Side-chain replacements in a nanobody modelled against a luciferase-like domain

The target is a luciferase-like domain-containing protein from Cellulomonas.

Target sequence: MSYAIIGGQPASFAPLVDLYREAYAASTRPGRPAEPHVSVAGIGFVADDGRAARDLFYPYWHESMRRIASERGFAQPNRIAFEAQSARGGAFFVGHPEEVAERVVALHAVLGHDRQAFQMDLSGVPQRESMHAIELLGTRVAPLVREALGA

Starting nanobody, numbered sequentially along the chain: QVQLVETGGGLVQAGGSLRLSCAASGSTSSINAMGWFRQAPGKEREFVATITRSDGNTYYADSVKGRFTISRDNGKNMVYLQMHSLKPEDTAIYYCAAVRLISIFIGRDDEYWGQGTQVTVSS

The two are predicted to dock like this:
Amino acid sequence: MSYAIIGGQPASFAPLVDLYREAYAASTRPGRPAEPHVSVAGIGFVADDGRAARDLFYPYWHESMRRIASERGFAQPNRIAFEAQSARGGAFFVGHPEEVAERVVALHAVLGHDRQAFQMDLSGVPQRESMHAIELLGTRVAPLVREALGA
Amino acid sequence: QVQLVETGGGLVQAGGSLRLSCAASGSTSSINAMGWFRQAPGKEREFVATITRSDGNTYYADSVKGRFTISRDNGKNMVYLQMHSLKPEDTAIYYCAAVRLISIFIGRDDEYWGQGTQVTVSS
Repeated sequence: MSYAIIGGQPASFAPLVDLYREAYAASTRPGRPAEPHVSVAGIGFVADDGRAARDLFYPYWHESMRRIASERGFAQPNRIAFEAQSARGGAFFVGHPEEVAERVVALHAVLGHDRQAFQMDLSGVPQRESMHAIELLGTRVAPLVREALGA
Repeated sequence: QVQLVETGGGLVQAGGSLRLSCAASGSTSSINAMGWFRQAPGKEREFVATITRSDGNTYYADSVKGRFTISRDNGKNMVYLQMHSLKPEDTAIYYCAAVRLISIFIGRDDEYWGQGTQVTVSS
């Protein structure tokens, strides 16, 4: 099961994940994997400095959300909402490696998901900064998460 | 239901200081961030500063960075905007705003706004 979480409070998905696991445990479908698999995808962006990450990412997020908001009835994007979403407990994993890793670990404590994916390719983010974010994800964030979770 | 009331506006000479206050009442424990916007006559409303509840992180518009400081009083649901080195260009109605993230609805946030307080900076 895969969940795409692009806003709100990610921990509020816990009842949906529990319901999926209960249904999976009750399933008798032949050939199914022995264990259910839960993946979560969220908005993420990593830079060496947390404020720099949020400042770089915000204008691209703002433009993308402005286009979507009128189509789906979402609130118009603003900086206060972006900062709220990028803080602890919000949906955005946007910051430096240690704070992003901490937020992944915190969400794992609530959801117990097997995979965390980040959508970083929002419209127009410069290629150099996107490639550096991917590098930091693999070299800094992932090892920190594995260490915190005992892997 | 959240209500926001701004105080502290007024007339000040260029180079002077003011402190704006925003009192939040109602269901305030669910507020995720608070901040300030301003609107000068004939201009669009613009962002000034924000502070987050969970992390206490602050962010400032470039035009006020180094001159304005946002802070909060955890026990009183108060947010403050300390303004120094005021310029005539800072003349505007200043609005307090608050954001509450909706638990299970992606992209739907509650936004709350005060009625605003006038700041006038004379040269």

All structures and binding effects described here are computed, not measured.

The first design makes the replacements S54→N + Y59→S in the nanobody's CDR2. S54 hydrogen-bonds to the backbone of target R88, while Y59 lies against target R51, R79 and E83 and hydrogen-bonds to R79. The pair is computed to be strongly unfavorable and is dropped. No reliable binding mode emerges. Serine probably cannot span the surface that tyrosine covers, although either replacement could be responsible.

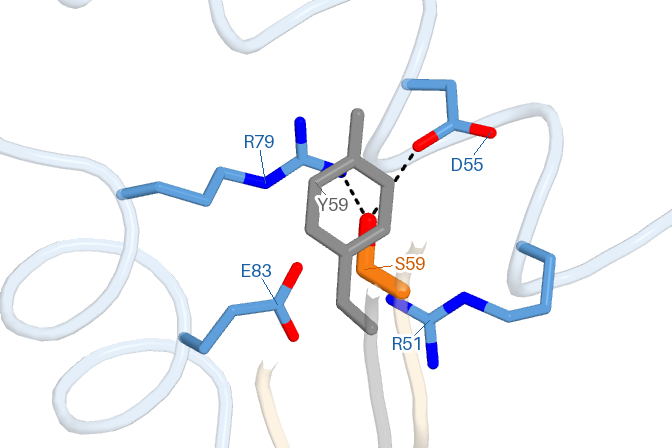
Y59→S near target R51, D55, R79 and E83, with the old side chain gray, the new one orange and target residues blue. Here and below, any dashes link polar atoms that lie close in one sampled model; the discussion ignores those that don't recur across predictions.

N57→R alters a CDR2 residue with no consistent target contact. It is predicted to boost binding, and this becomes the best design so far. The arginine forms a salt bridge with target E99, hydrogen-bonds to the backbone of S86 and rests against R54. These gains apparently outweigh both the nearby positive charge of R54 and the loss of a salt bridge between nanobody D55 and target R88.

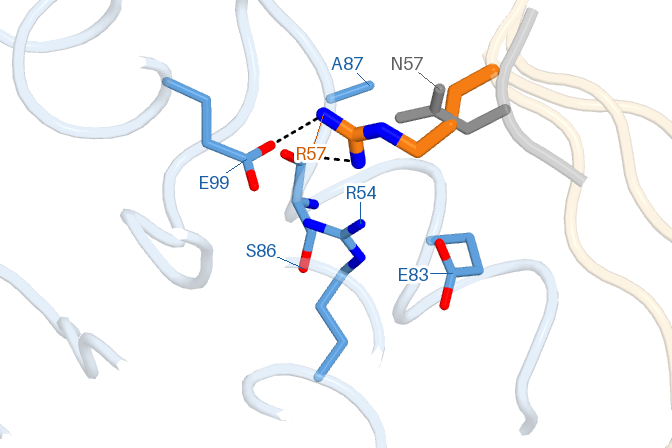
N57→R beside target R54, E83, S86, A87 and E99.

Next comes M34→D + V99→L. M34 in CDR1 only grazes target I80, whereas V99 in CDR3 sits against I80 and A81. The design ranks far worse, yields no dependable complex and is discarded. Position 34 usually points into a nanobody's core, where a charge would be costly, and leucine may also crowd the target helix.

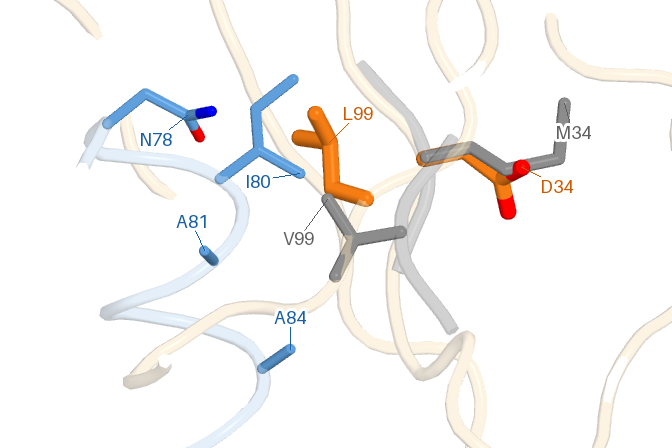
V99→L and M34→D laid onto the earlier design's pose, near target N78, I80, A81 and A84.

In CDR3, I104→F + I106→P replaces one isoleucine with no lasting target contact and another that touches target I6. The modelled interaction gets stronger, and both replacements are carried forward. F104 reaches target F13, and P106 keeps I6 while adding M65, although nanobody E111 loses its hydrogen bond to target N78. Aromatic packing and a stiffer loop are both plausible contributors.

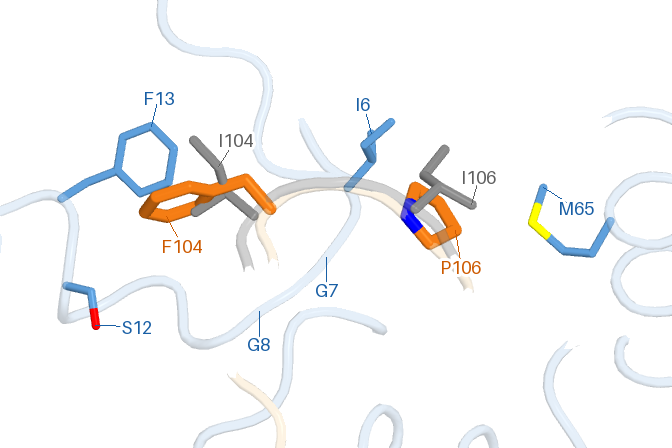
I106→P and I104→F among target I6, G7, G8, S12, F13 and M65.

R57→S + P106→V removes the arginine that engages target R54, S86 and E99, and the proline lying on I6 and M65. This is predicted to diminish binding sharply, so neither is kept. S57 makes no stable contact, while V106 extends its packing to target W61 and F92. Since arginine helped on its own, its loss is a likely cause, and the wider hydrophobic contact does not rescue the design.

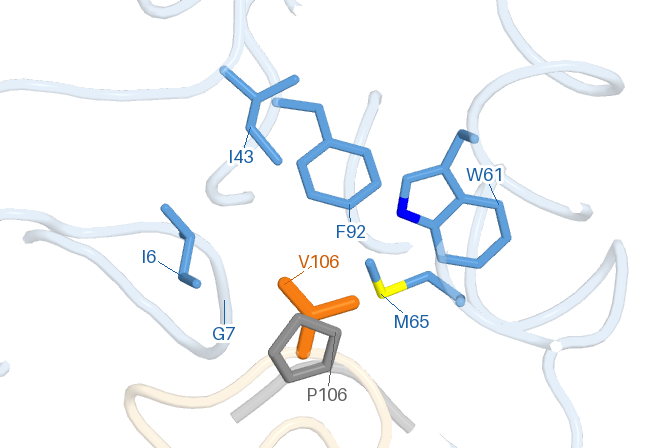
P106→V with target I6, G7, I43, W61, M65 and F92.

S103→P + F105→D again concerns CDR3. The backbone of S103 hydrogen-bonds to that of target G8, and F105 has no regular partner on the target. The pair is predicted to be beneficial and joins the best design so far. P103 only brushes target Q9 and S12, but D105 takes over the backbone bond to G8, and F104 now also reaches L16. The loop seems to settle differently, which may matter more than either new side chain.

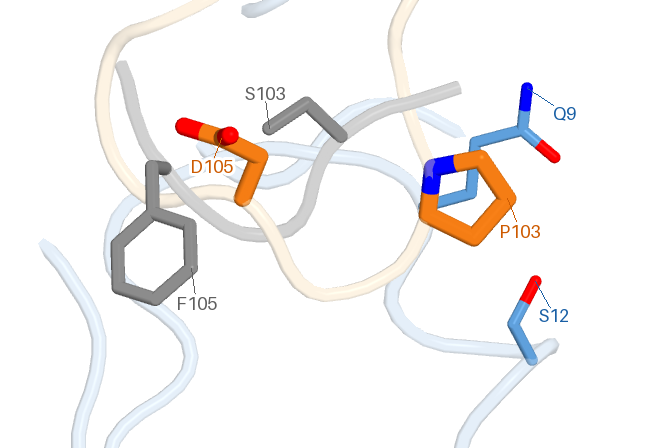
F105→D and S103→P near target Q9 and S12.

T52→V + R108→V changes a CDR2 threonine lying on target E83 and A87 and a CDR3 arginine lying on F74. The design ranks worse and is set aside. Both valines keep those contacts, and V52 adds A84. Elsewhere some contacts form, but the nanobody's A33, D55 and D105 lose their hold on target A84, A87 and G8, respectively. A small shift of the whole interface may explain the cost.

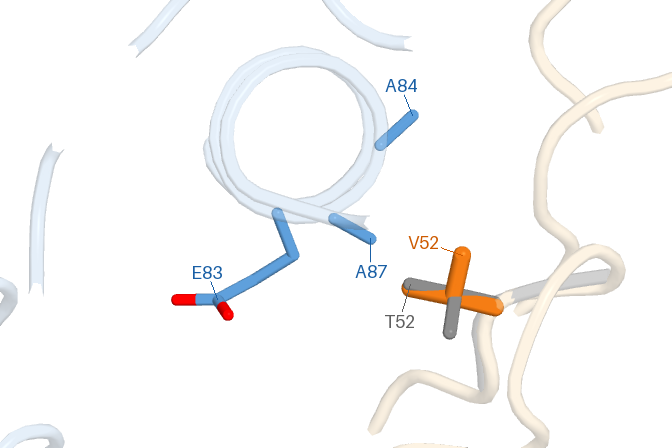
T52→V against target E83, A84 and A87.

L101→S + E111→H involves two CDR3 residues. L101 nestles against target G8, A84 and Q85, with a backbone hydrogen bond to Q9, while E111 merely skims Q76, P77 and N78. The result is computed to be highly unfavorable and is not retained. S101 keeps the backbone bond and hydrogen-bonds to Q85 but no longer touches A84, and H111 stays peripheral. A new polar bond is probably a poor exchange for leucine's nonpolar bulk.

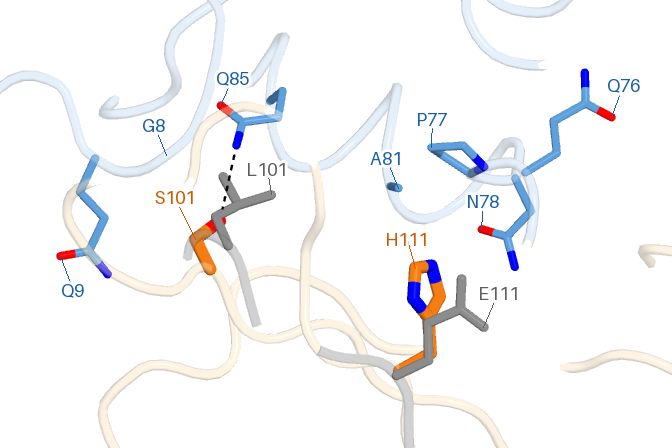
L101→S and E111→H with target G8, Q9, Q76, P77, N78, A81 and Q85.

With A33→M + F104→R, the residues exchanged are a CDR1 alanine facing target A84 and the phenylalanine covering S12, F13 and L16. The modelled interaction gets much weaker, and the best design so far stands. No convincing pose is found. Methionine may be too long for its space, and arginine is chemically ill matched to a largely hydrophobic patch.

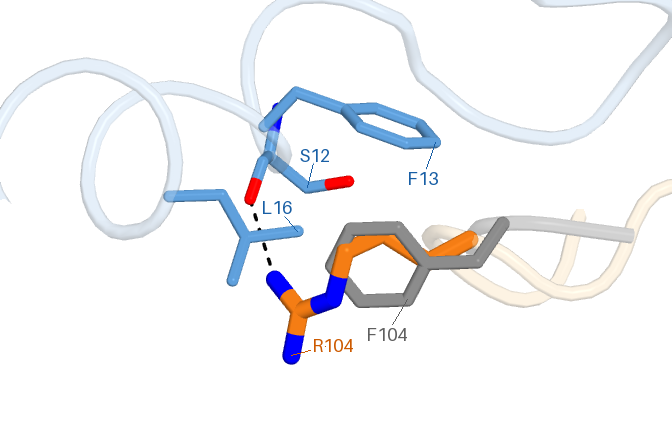
F104→R beside target S12, F13 and L16.

G35→D changes a CDR1 glycine in marginal contact with target I80. Alone, it is predicted to be severely deleterious, and it is abandoned. The complex can no longer be modelled with confidence. Glycine probably leaves room for I80, whereas aspartate would bury both extra atoms and a charge beside it.

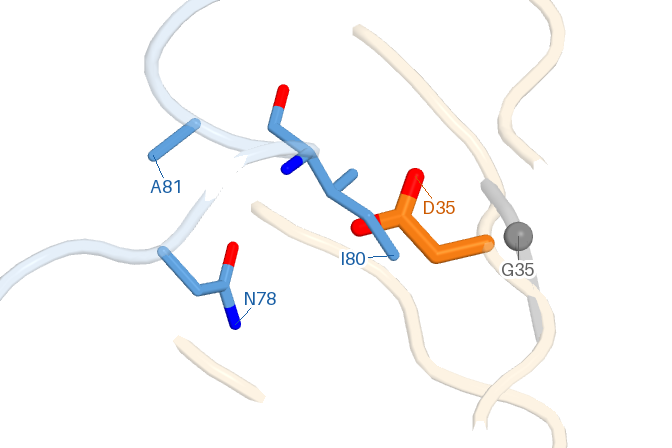
G35→D laid onto the earlier design's pose, near target N78, I80 and A81.

In Y59→E + D109→W, the tyrosine packs against target R51, R79 and E83 and hydrogen-bonds to target D55 and R79, while the CDR3 aspartate scarcely reaches P77 and A81. The pair is predicted to be neutral and is not adopted. E59 forms salt bridges with R51 and R79 but sits near the target's acidic D55 and E83. W109 packs against target W61, M65, P77 and A81, while D105 loses its bond to G8. Gains and losses may cancel, but position 59 evidently tolerates more than tyrosine.

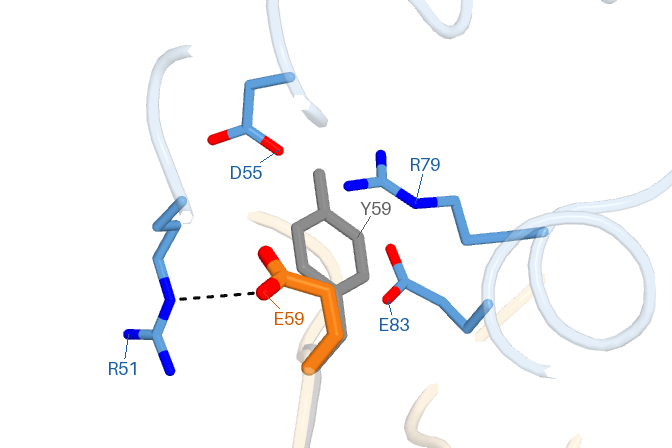
Y59→E among target R51, D55, R79 and E83.

L101→I + F104→I places isoleucine at the CDR3 sites that face target G8, Q9, A84 and Q85, and S12, F13 and L16, respectively. This is predicted to diminish binding, and both are rejected. I101 preserves the packing but not the backbone bond to Q9, I104 makes no persistent contact, and D105 lets go of G8. Hydrophobicity alone thus seems insufficient, with shape and reach also mattering.

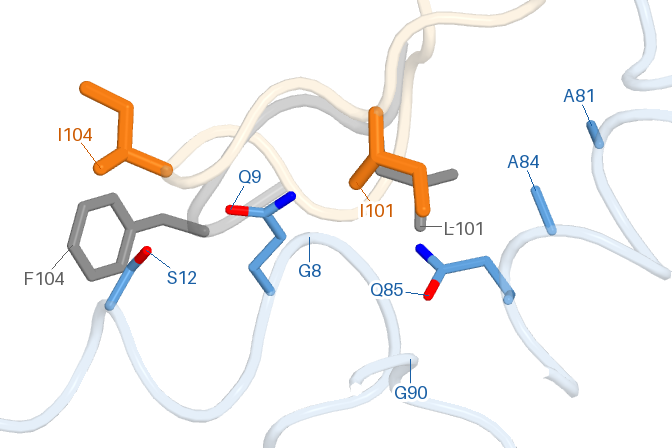
L101→I and F104→I near target G8, Q9, S12, A81, A84, Q85 and G90.

The following design is R57→F + P106→R. In the best design so far, R57 lies along target R54 and now binds E83 through a salt bridge and a bond to its backbone, while P106 touches I6. The modelled interaction gets weaker, so the earlier residues stay. F57 retains only the packing on R54, and R106 leaves I6 and barely meets F74. A restored salt bridge between nanobody D55 and target R88 apparently cannot compensate.

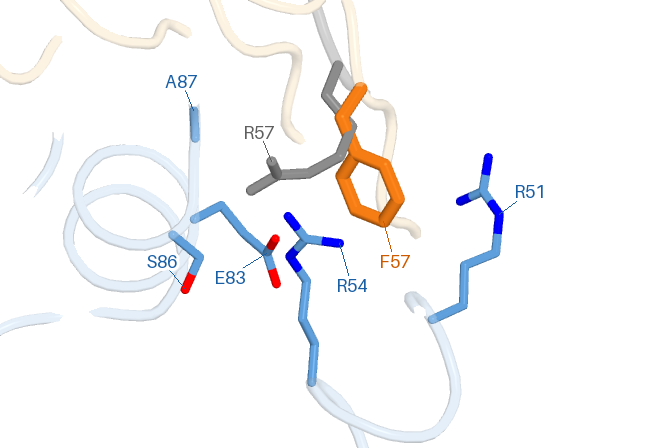
R57→F beside target R51, R54, E83, S86 and A87.

T58→W + L101→S pairs a CDR2 position lacking steady target contact with the leucine set against target G8, A84 and Q85. It ranks far worse and goes no further. W58 packs against target R51 and bonds to it through its backbone, but nanobody Y59 loses its packing there. S101 retains only G8. Both designs containing S101 fare very poorly, which implicates the loss of leucine, though neither isolates it.

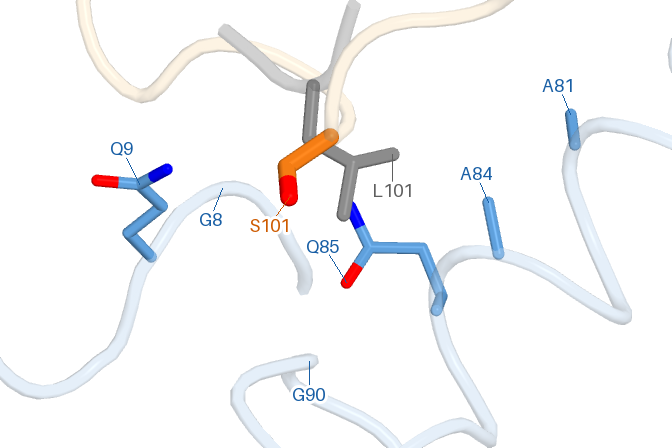
L101→S with target G8, Q9, A81, A84, Q85 and G90.

A33→I enlarges the CDR1 alanine that meets target A84. This single replacement is computed to be very unfavorable and is left out. As in the design containing M33, no trustworthy complex forms, suggesting that the gap opposite A84 admits only a small side chain.

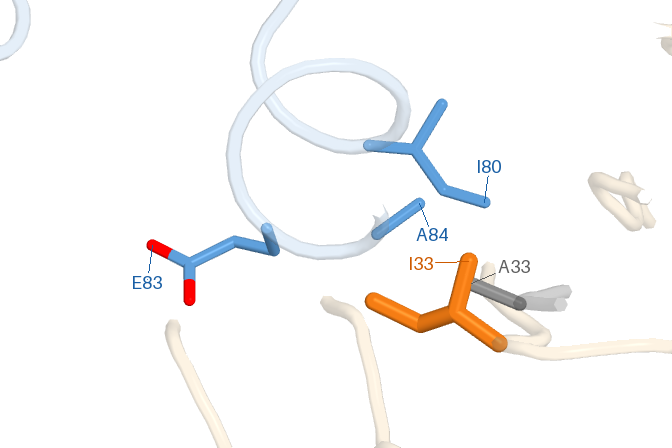
A33→I facing target I80, E83 and A84.

T52→V + S54→D alters the CDR2 threonine on target E83 and A87 and the serine bonded to the backbone of R88. The pair is predicted to be deleterious and is not kept. V52 holds the same contacts, but D54 only skirts R88 and G89, and nanobody D55 loses its own bond to the R88 backbone. An acid placed near an arginine does not guarantee a salt bridge, and the adjacent aspartates may repel each other. V52, present in an earlier weaker design too, may share the blame.

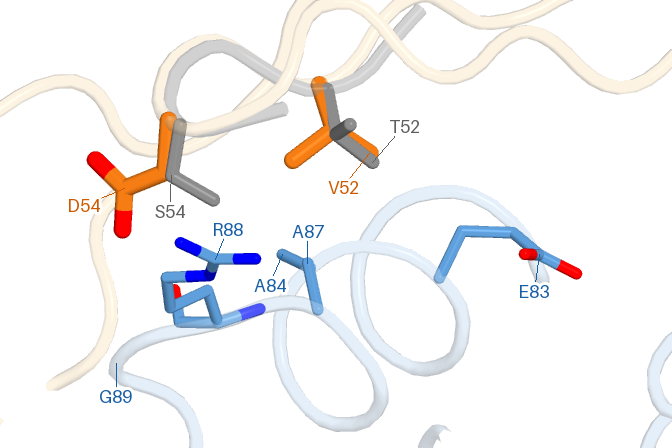
T52→V and S54→D near target E83, A84, A87, R88 and G89.

The best design overall carries N57→R + S103→P + I104→F + F105→D + I106→P. It ranks far better than the starting nanobody, and its interface is predicted with confidence.

Final sequence: QVQLVETGGGLVQAGGSLRLSCAASGSTSSINAMGWFRQAPGKEREFVATITRSDGRTYYADSVKGRFTISRDNGKNMVYLQMHSLKPEDTAIYYCAAVRLIPFDPGRDDEYWGQGTQVTVSS

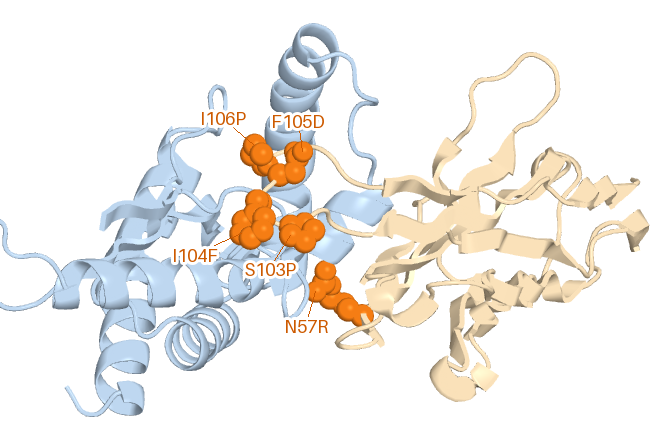
The final complex, with the target pale blue, the nanobody pale orange and side chains that differ from the start as orange spheres.

The predictions favor a binder that fits closely around the target helix spanning R79 to S86. Nanobody F37, F47, T50 and V99 enclose target I80, and leucine at 101 covers A84 and Q85. Positions 33 and 35 are best kept small, since isoleucine at the first or aspartate at the second is enough to disrupt the modelled complex.

In CDR2, the models favor arginine at 57 for the target's E83 or E99, threonine at 52, and serine at 54 with aspartate at 55 for the R88 backbone. Position 59 appears to need a side chain that reaches target R51 and R79, as tyrosine and glutamate do. In CDR3, they favor phenylalanine at 104 on target F13 and L16, within a proline-flanked segment that bonds to the backbone of G8 and touches I6, although these replacements were only tried in pairs. The changes to avoid are added bulk or charge against the helix near I80 and A84, and polar residues at 101 or 104. Extra contacts alone do not ensure stronger predicted binding.